# Nanobody variants against a FAS1-like dehydratase domain-containing protein

The target is a bacterial FAS1-like dehydratase domain-containing protein.

Target sequence: MAVHGPDLVGRRFSSNHTRSVTAEAISTFAAAIGADSRFTPPTFLISFSVAAAEEFLPTIGFDWTRVVHGDQRFVHHRDVRAGDELSYSSEIESYKNLAGNEFVSIRTDFISALDGESISSTWSTLVFRGEQS

Starting nanobody sequence: ELQLVESGGGLVQAGGSLTVSCAASGFTFLFNMMGWSRQAPGKERELVAVIDIGGSTNYADTVKGRFTISRDNAKNTLYLQMNSLKPEDTAMYYCAKFGFKGDDFVPYWGQGTQVTVSG

Structure prediction before any mutation:
């Protein structure tokens, strides 16, 4: 399936499971980046966003093994906390092809599976590089 | 299959320099926070250096200013440049990938490469 073009915009993926947020996961991440473990780091959800992309991209024909990360943004409606159960959905928001390189922006929304509360949204720009000489 | 293969360890005199490398496969390298830990005989494993997806770095105080972590995302390779080595830097050095194991966010370690600093 050749799905590489502007018609990718609006393609969606929704999780069929939740991911638990543990105090250990938060503290491991915080320690690794040298951050204060009393607070959830603002970038904590990056690993969850990457896991979501790894689930999503094959369903629309992308070979994620050739991808590089271009940009990352977050909007937090509240802090992610230990005990949260996250469900998530992703959408392709934009697509550009510049000289054989494909730039894809993916939005992922994280929602509490316990009460439907919107927690955070993330945006990842991925670049699928063409052949490199 | 996820693999982390360290290399470049060896014997070096105090004050010397050494670079260790980690070849990674079986996962999307550029999407993962990577790091180095070490474990000296009779001691607990110590996280030494971390490099995140965006290239920001963090170092243990015991190595700050002497060690430099870097990554080559095109080659799926992680490096640790160790300068001004001291006998207390003697340890097995392990490559680390931080990510999911099931629903848990935890480090995964390689087999390690031995660095021995003679004083």
């Amino acid at each position: 399936m050749a799905v590489h073009g502007p018609d990718l915009v609006g393609r969606r993926f929704s999780s069929n499971h939740t991911r638990s947020v543990t105090a250990e996961a938060i503290s491991t991440f915080a320690a690794a980046i040298g951050a204060d473990s009393r607070f959830t780091p603002p970038t904590f959800l990056i690993s969850f966003s990457v896991a979501a992309a790894e689930e999503f991209l094959p369903t629309i024909g992308f070979d994620w093994t050739r991808v590089v990360h271009g940009d990352q943004r977050f909007v937090h409606h509240r802090d992610v906390r230990a005990g949260d159960e996250l469900s998530y959905s992703s959408e392709i928001e934009s697509y550009k092809n510049l000289a054989g390189n494909e730039f894809v922006s993916i939005r992922t929304d994280f929602i509490s599976a316990l009460d439907g509360e919107s927690i955070s949204s993330t945006w990842s720009t991925l670049v699928f590089r063409g052949e490199q000489s | 299959e996820l693999q982390l293969v360290e290399s470049g360890g060896g014997l070096v005199q105090a004050g010397g320099s050494l670079t260790v490398s980690c070849a990674a496969s079986g996962f999307t390298f550029l999407f993962n926070m990577m790091g180095w830990s070490r474990q000296a005989p009779g001691k607990e494993r110590e996280l030494v250096a971390v490099i995140d997806i965006g290239g920001s770095t963090n170092y243990a105080d015991t190595v700050k200013g002497r060690f430099t972590i870097s990554r080559d995302n095109a080659k799926n390779t992680l490096y640790l440049q160790m300068n001004s080595l001291k006998p207390e830097d003697t340890a097995m050095y392990y490559c680390a990938k931080f990510g999911f194991k099931g629903d848990d966010f935890v480090p995964y370690w390689g087999q390690g490469t031995q660095v021995t600093v003679s004083g």

All structures and changes in binding described here are predictions, not measurements.

## V50A

With V50A, the modelled complex seems about as tightly bound as before. The binder's V50, in CDR2, rests against the target's helical A32, and alanine keeps that contact. The extra bulk of valine appears dispensable. The starting sequence remains the working design.

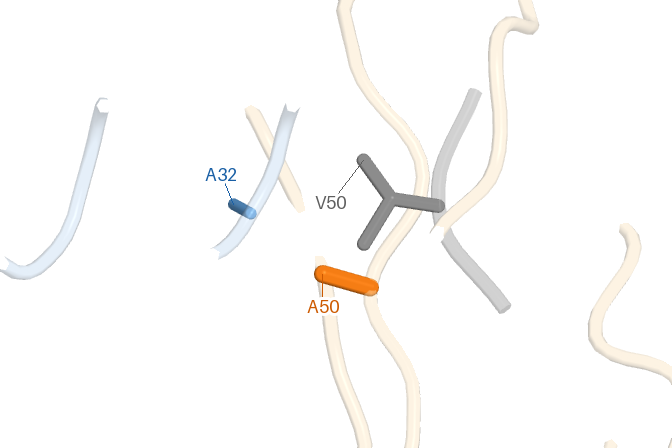
V50A beside target A32, with the old side chain in gray, the new one in orange and the target in blue. Here and below, any dashes link polar atoms that lie close in one sampled model; some don't hold up in repeat predictions, and the text doesn't count them.

## D104P

D104P is predicted to hurt binding severely. The binder's D104, in CDR3, only grazes target T22, yet the mutant cannot be placed reliably on the target. So faint a contact hardly explains the loss; proline may instead restrict the loop's backbone unfavorably. Aspartate stays.

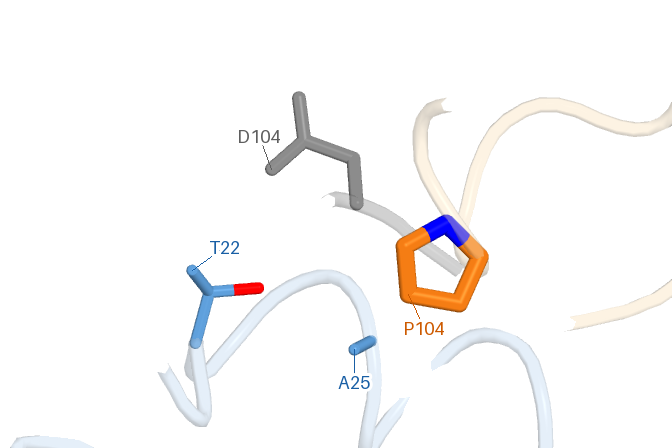
D104P laid onto the earlier design's pose, with target T22 and A25.

## T28P

With T28P in place, the binder is predicted to outbind the working design. Its CDR1 threonine hydrogen-bonds to target E54 and lies against target W64; proline gives up the bond but keeps the tryptophan contact.

Elsewhere, binder F31 reaches target G70, binder F100 reaches target F44, and binder D104 approaches the like-charged target E24. Binder I53 and F98 leave target H69 and T28, respectively. Proline may hold CDR1 in a shape that seats the whole interface better. T28P enters the working design.

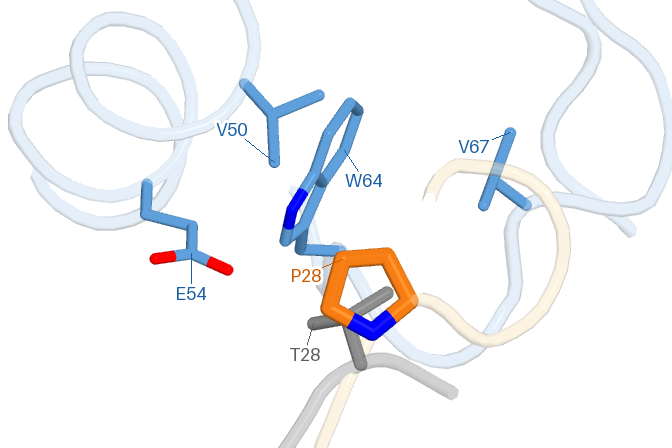
T28P with target V50, E54, W64 and V67.

## G102S

According to the model, G102S probably impairs recognition of the target. Both residues at this CDR3 position make a backbone hydrogen bond to target R19, but in the mutant, binder F31 loses target V50. The local contacts do not explain the decline, though the loop may need glycine's flexibility. The edit is dropped.

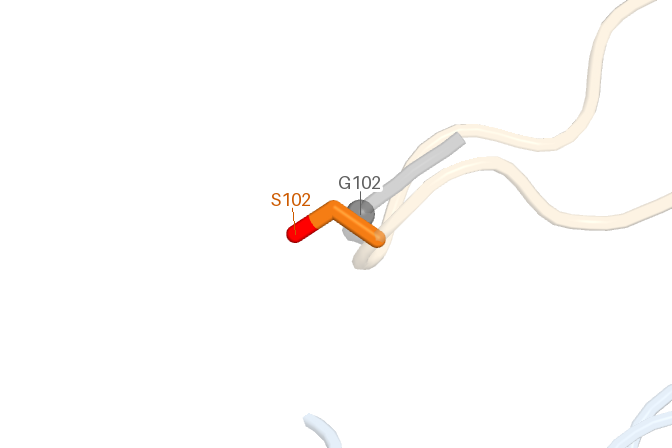
G102S, with no target residue close enough to be drawn.

## L30M/F100N

Once L30M/F100N is in the sequence, affinity is expected to be far lower. In the working design, L30 of CDR1 covers target V67, V68 and H69, while F100 of CDR3 meets target F44, S47 and F48. No dependable bound arrangement emerges for the mutant. Putting a small polar amide beside aromatic rings is a plausible cause, but the edits cannot be separated. Neither is kept.

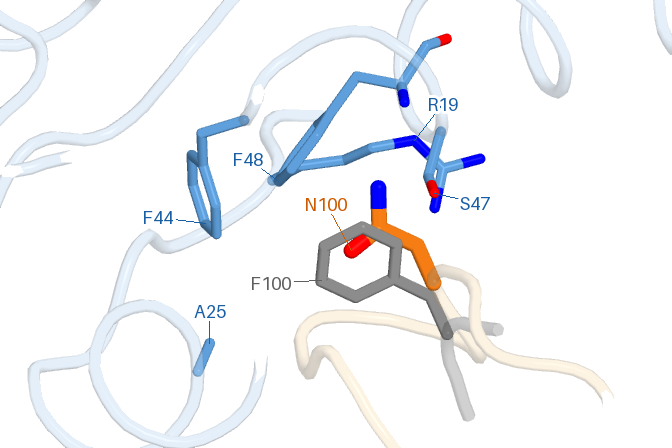
F100N with target R19, A25, F44, S47 and F48.

## N58D

For N58D, the predicted outcome is a large loss of affinity. The binder's N58, in CDR2, hydrogen-bonds to the backbone of target A32 and touches target I33, whereas the mutant's placement is uncertain. Aspartate is similar in size but charged, and it lacks the amide's hydrogen-bond donor, which this site probably needs. Asparagine is retained.

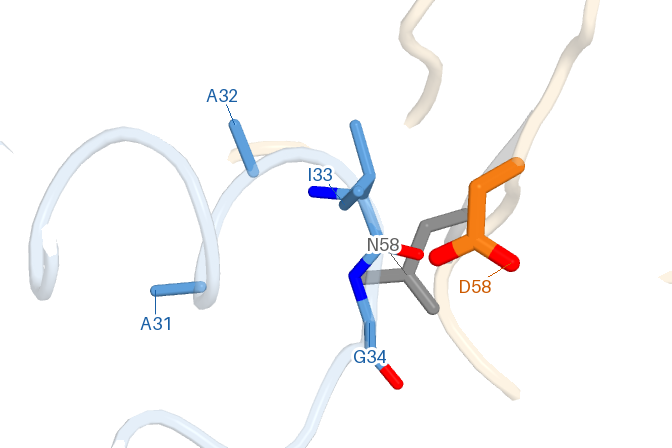
N58D with target A31, A32, I33 and G34.

## V50F

With V50F, the modelled complex seems far more loosely bound. The binder's valine fits against target A32, but the phenylalanine mutant finds no convincing way to dock. Since alanine is tolerated, the likely problem is too little room for a ring. The working design is unchanged.

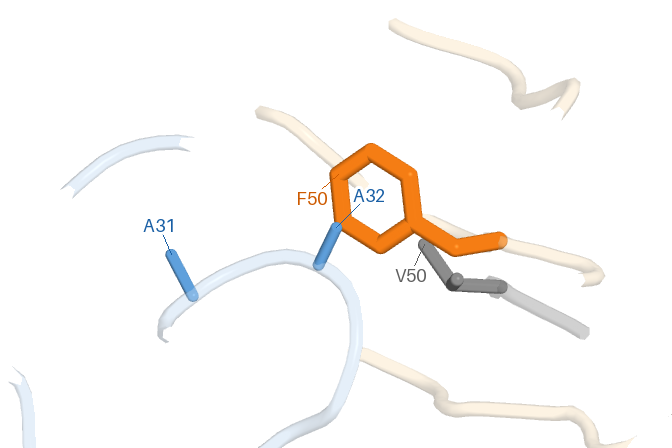
V50F with target A31 and A32.

## L30P

L30P is predicted neither to help nor to hurt binding appreciably. The binder's leucine spans target V67, V68 and H69, while proline reaches only V67, a residue that binder F31 now loses. The full reach of leucine therefore seems unnecessary, or proline's rigidity may compensate. The working design keeps L30.

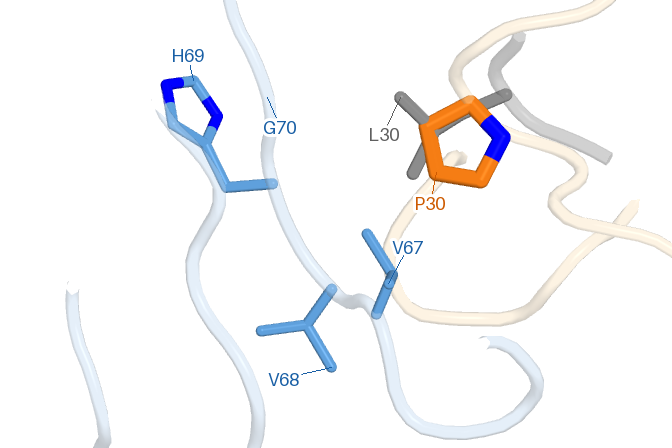
L30P with target V67, V68, H69 and G70.

## D52E

With D52E in place, the binder roughly matches the working design in predicted affinity. Its D52, in CDR2, just brushes target I33. The longer glutamate lies against that residue and hydrogen-bonds to target T43. The cost of ordering and partly desolvating a flexible, charged side chain may cancel these gains. The edit is not carried forward.

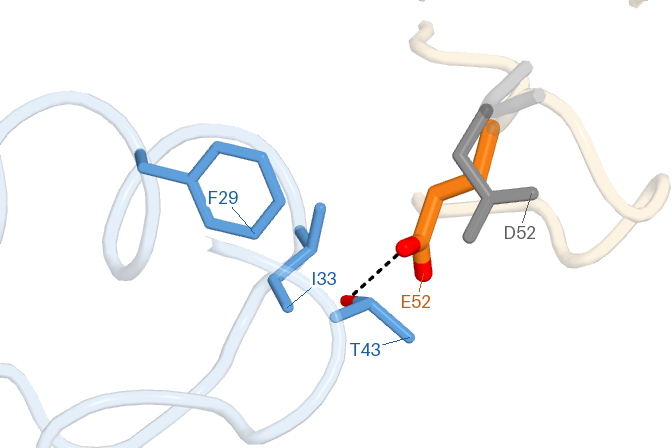
D52E with target F29, I33 and T43.

## N32Y

According to the model, N32Y probably enhances recognition of the target. The binder's N32, in CDR1, has no lasting target contact. Tyrosine reaches target V50 and hydrogen-bonds to target E54 and W64, while binder F31 gives up its own contact with that valine. A ring tipped with a hydroxyl appears to suit this patch, where nonpolar surface adjoins polar groups. N32Y joins the working design.

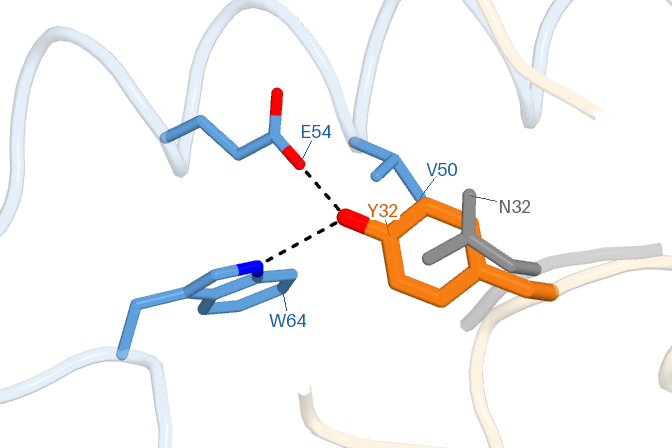
N32Y with target V50, E54 and W64.

## V50W

Once V50W is in the sequence, computed affinity is far lower. The compact contact between binder V50 and target A32 gives way to a complex with no trustworthy arrangement. Tryptophan is larger still than phenylalanine, which supports the inference of crowding. Valine stays.

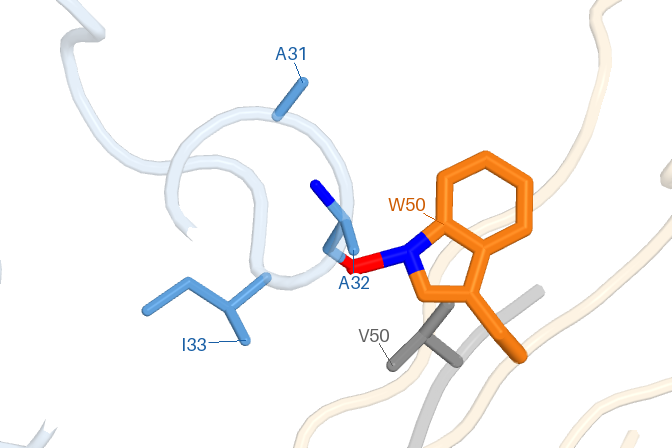
V50W with target A31, A32 and I33.

## F31L/F98Y

For F31L/F98Y, the predicted outcome is a gain of affinity. In CDR1, leucine keeps the phenylalanine's contacts with target W64, V67 and L126 but releases G70 and Q72. In CDR3, F98 has no persistent partner, whereas tyrosine meets target A32.

Binder P28 also gains target V67, binder N58 adds a hydrogen bond to the backbone of target A31, and binder D103 settles against target R19. Framework L47 parts from target A32. The benefit may come from this broader adjustment, and neither edit can be credited from this mutant alone. Both enter the working design.

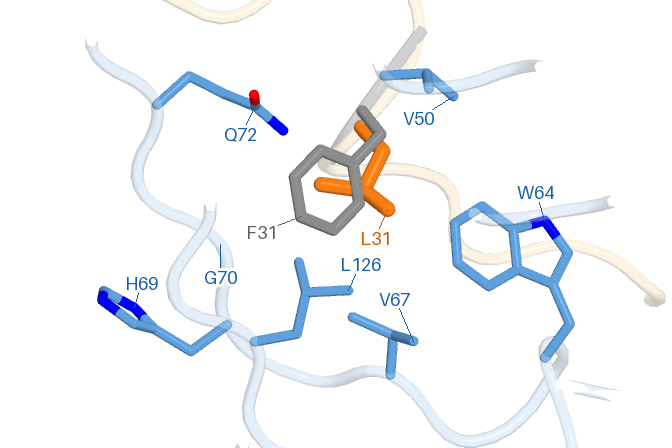
F31L with target V50, W64, V67, H69, G70, Q72 and L126.

## N58W/F105I

With N58W/F105I, the modelled complex seems much less tightly bound. Tryptophan at binder position 58 touches target A31, A32 and G34, but loses I33 and the asparagine's hydrogen bonds to the target backbone. In CDR3, F105 covers target A25, T28, F29 and S47, of which isoleucine retains only A25.

Binder M33 gains target A32 as binder Y98 loses it, and binder F100 trades target F44 for A51. The missing bonds, the reduced aromatic packing or both could be responsible. Neither edit is kept.

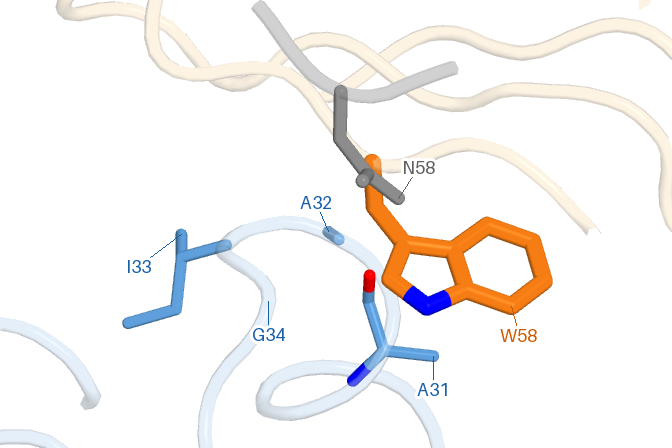
N58W with target A31, A32, I33 and G34.

## V50Y

V50Y is predicted to hurt binding greatly. Tyrosine touches target A31 as well as the valine's partner, A32, but its neighbors shift. Binder N58 loses target I33 and its hydrogen bond to the backbone of target A32, and binder M33 replaces Y98 against that alanine. The ring seems to gain its contact by disturbing more useful ones. The working design keeps valine.

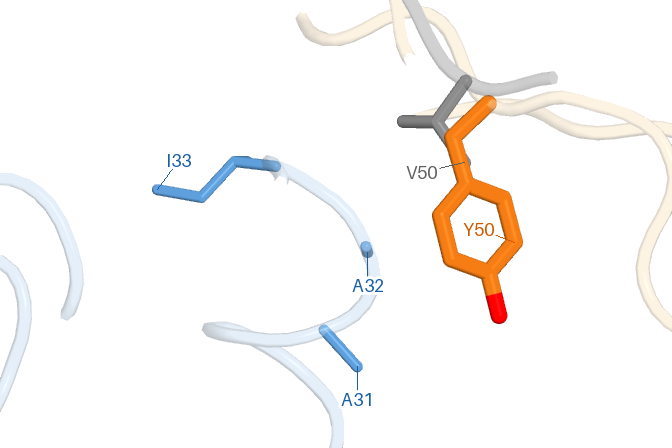
V50Y with target A31, A32 and I33.

## L30N/Y98R

With L30N/Y98R in place, the binder is predicted to fall far short of the working design. Its L30 lies along target V67, V68 and H69 and its Y98 against target A32, but the mutant's contacts cannot be assigned with confidence. Polar and charged groups may be poorly accommodated on these largely nonpolar surfaces, although each edit's share is unknown. Both are dropped.

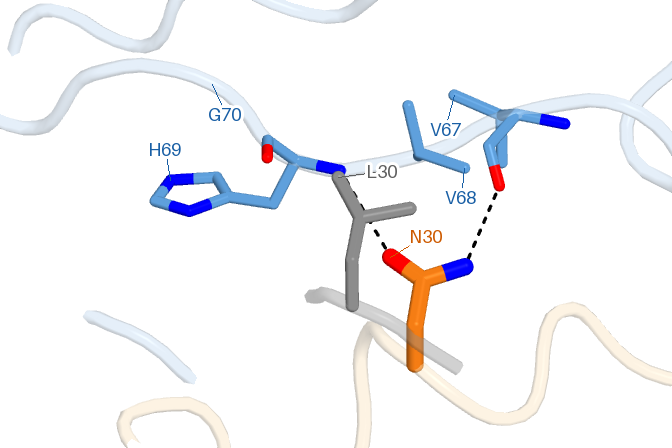
L30N with target V67, V68, H69 and G70.

## Y98F/F100M

According to the model, Y98F/F100M probably leaves recognition of the target intact. Binder position 98 loses target A32, which framework L47 regains. Methionine at binder position 100 keeps target S47 and F48 but not R19 or F44. A flexible hydrophobic chain can apparently stand in for the ring, at least in this pairing. The working design keeps Y98 and F100.

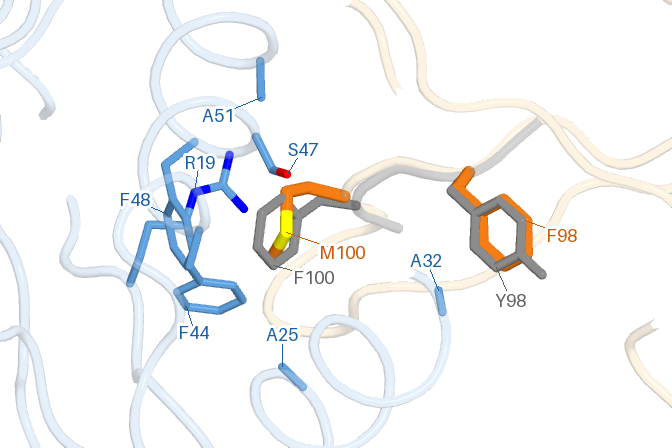
Y98F/F100M with target R19, A25, A32, F44, S47, F48 and A51.

## The design with T28P/F31L/N32Y/F98Y

The best design overall carries T28P/F31L/N32Y/F98Y. It ranks far above the start in predicted binding, and its interface is modelled with confidence.

Final sequence: ELQLVESGGGLVQAGGSLTVSCAASGFPFLLYMMGWSRQAPGKERELVAVIDIGGSTNYADTVKGRFTISRDNAKNTLYLQMNSLKPEDTAMYYCAKYGFKGDDFVPYWGQGTQVTVSG

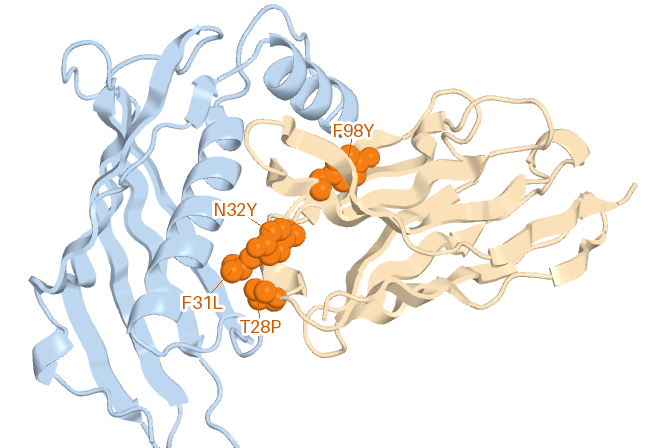
The whole final complex, with the target in pale blue, the binder in pale orange and the side chains of T28P/F31L/N32Y/F98Y as orange spheres.

In CDR1, the predictions favor nonpolar side chains facing the target patch around W64, V67 and L126. Binder P28, L30 and L31 supply them, and proline is tolerated at position 30. Binder Y32 adds packing against target V50 and hydrogen bonds to target E54 and W64.

In CDR2, they favor a small residue at position 50, valine or alanine, opposite target A32, and asparagine at position 58 to bond with the target backbone. In CDR3, they favor an aromatic residue at 98, phenylalanine or perhaps methionine at 100 against target S47 and F48, glycine at 102 beside target R19, and probably phenylalanine at 105 across target A25, T28 and F29.

The predictions argue against aromatic rings at binder position 50, aspartate at 58, serine at 102 and proline at 104. Paired edits also suggest caution with polar or charged replacements at 30, 98 and 100, tryptophan at 58 and a smaller side chain at 105.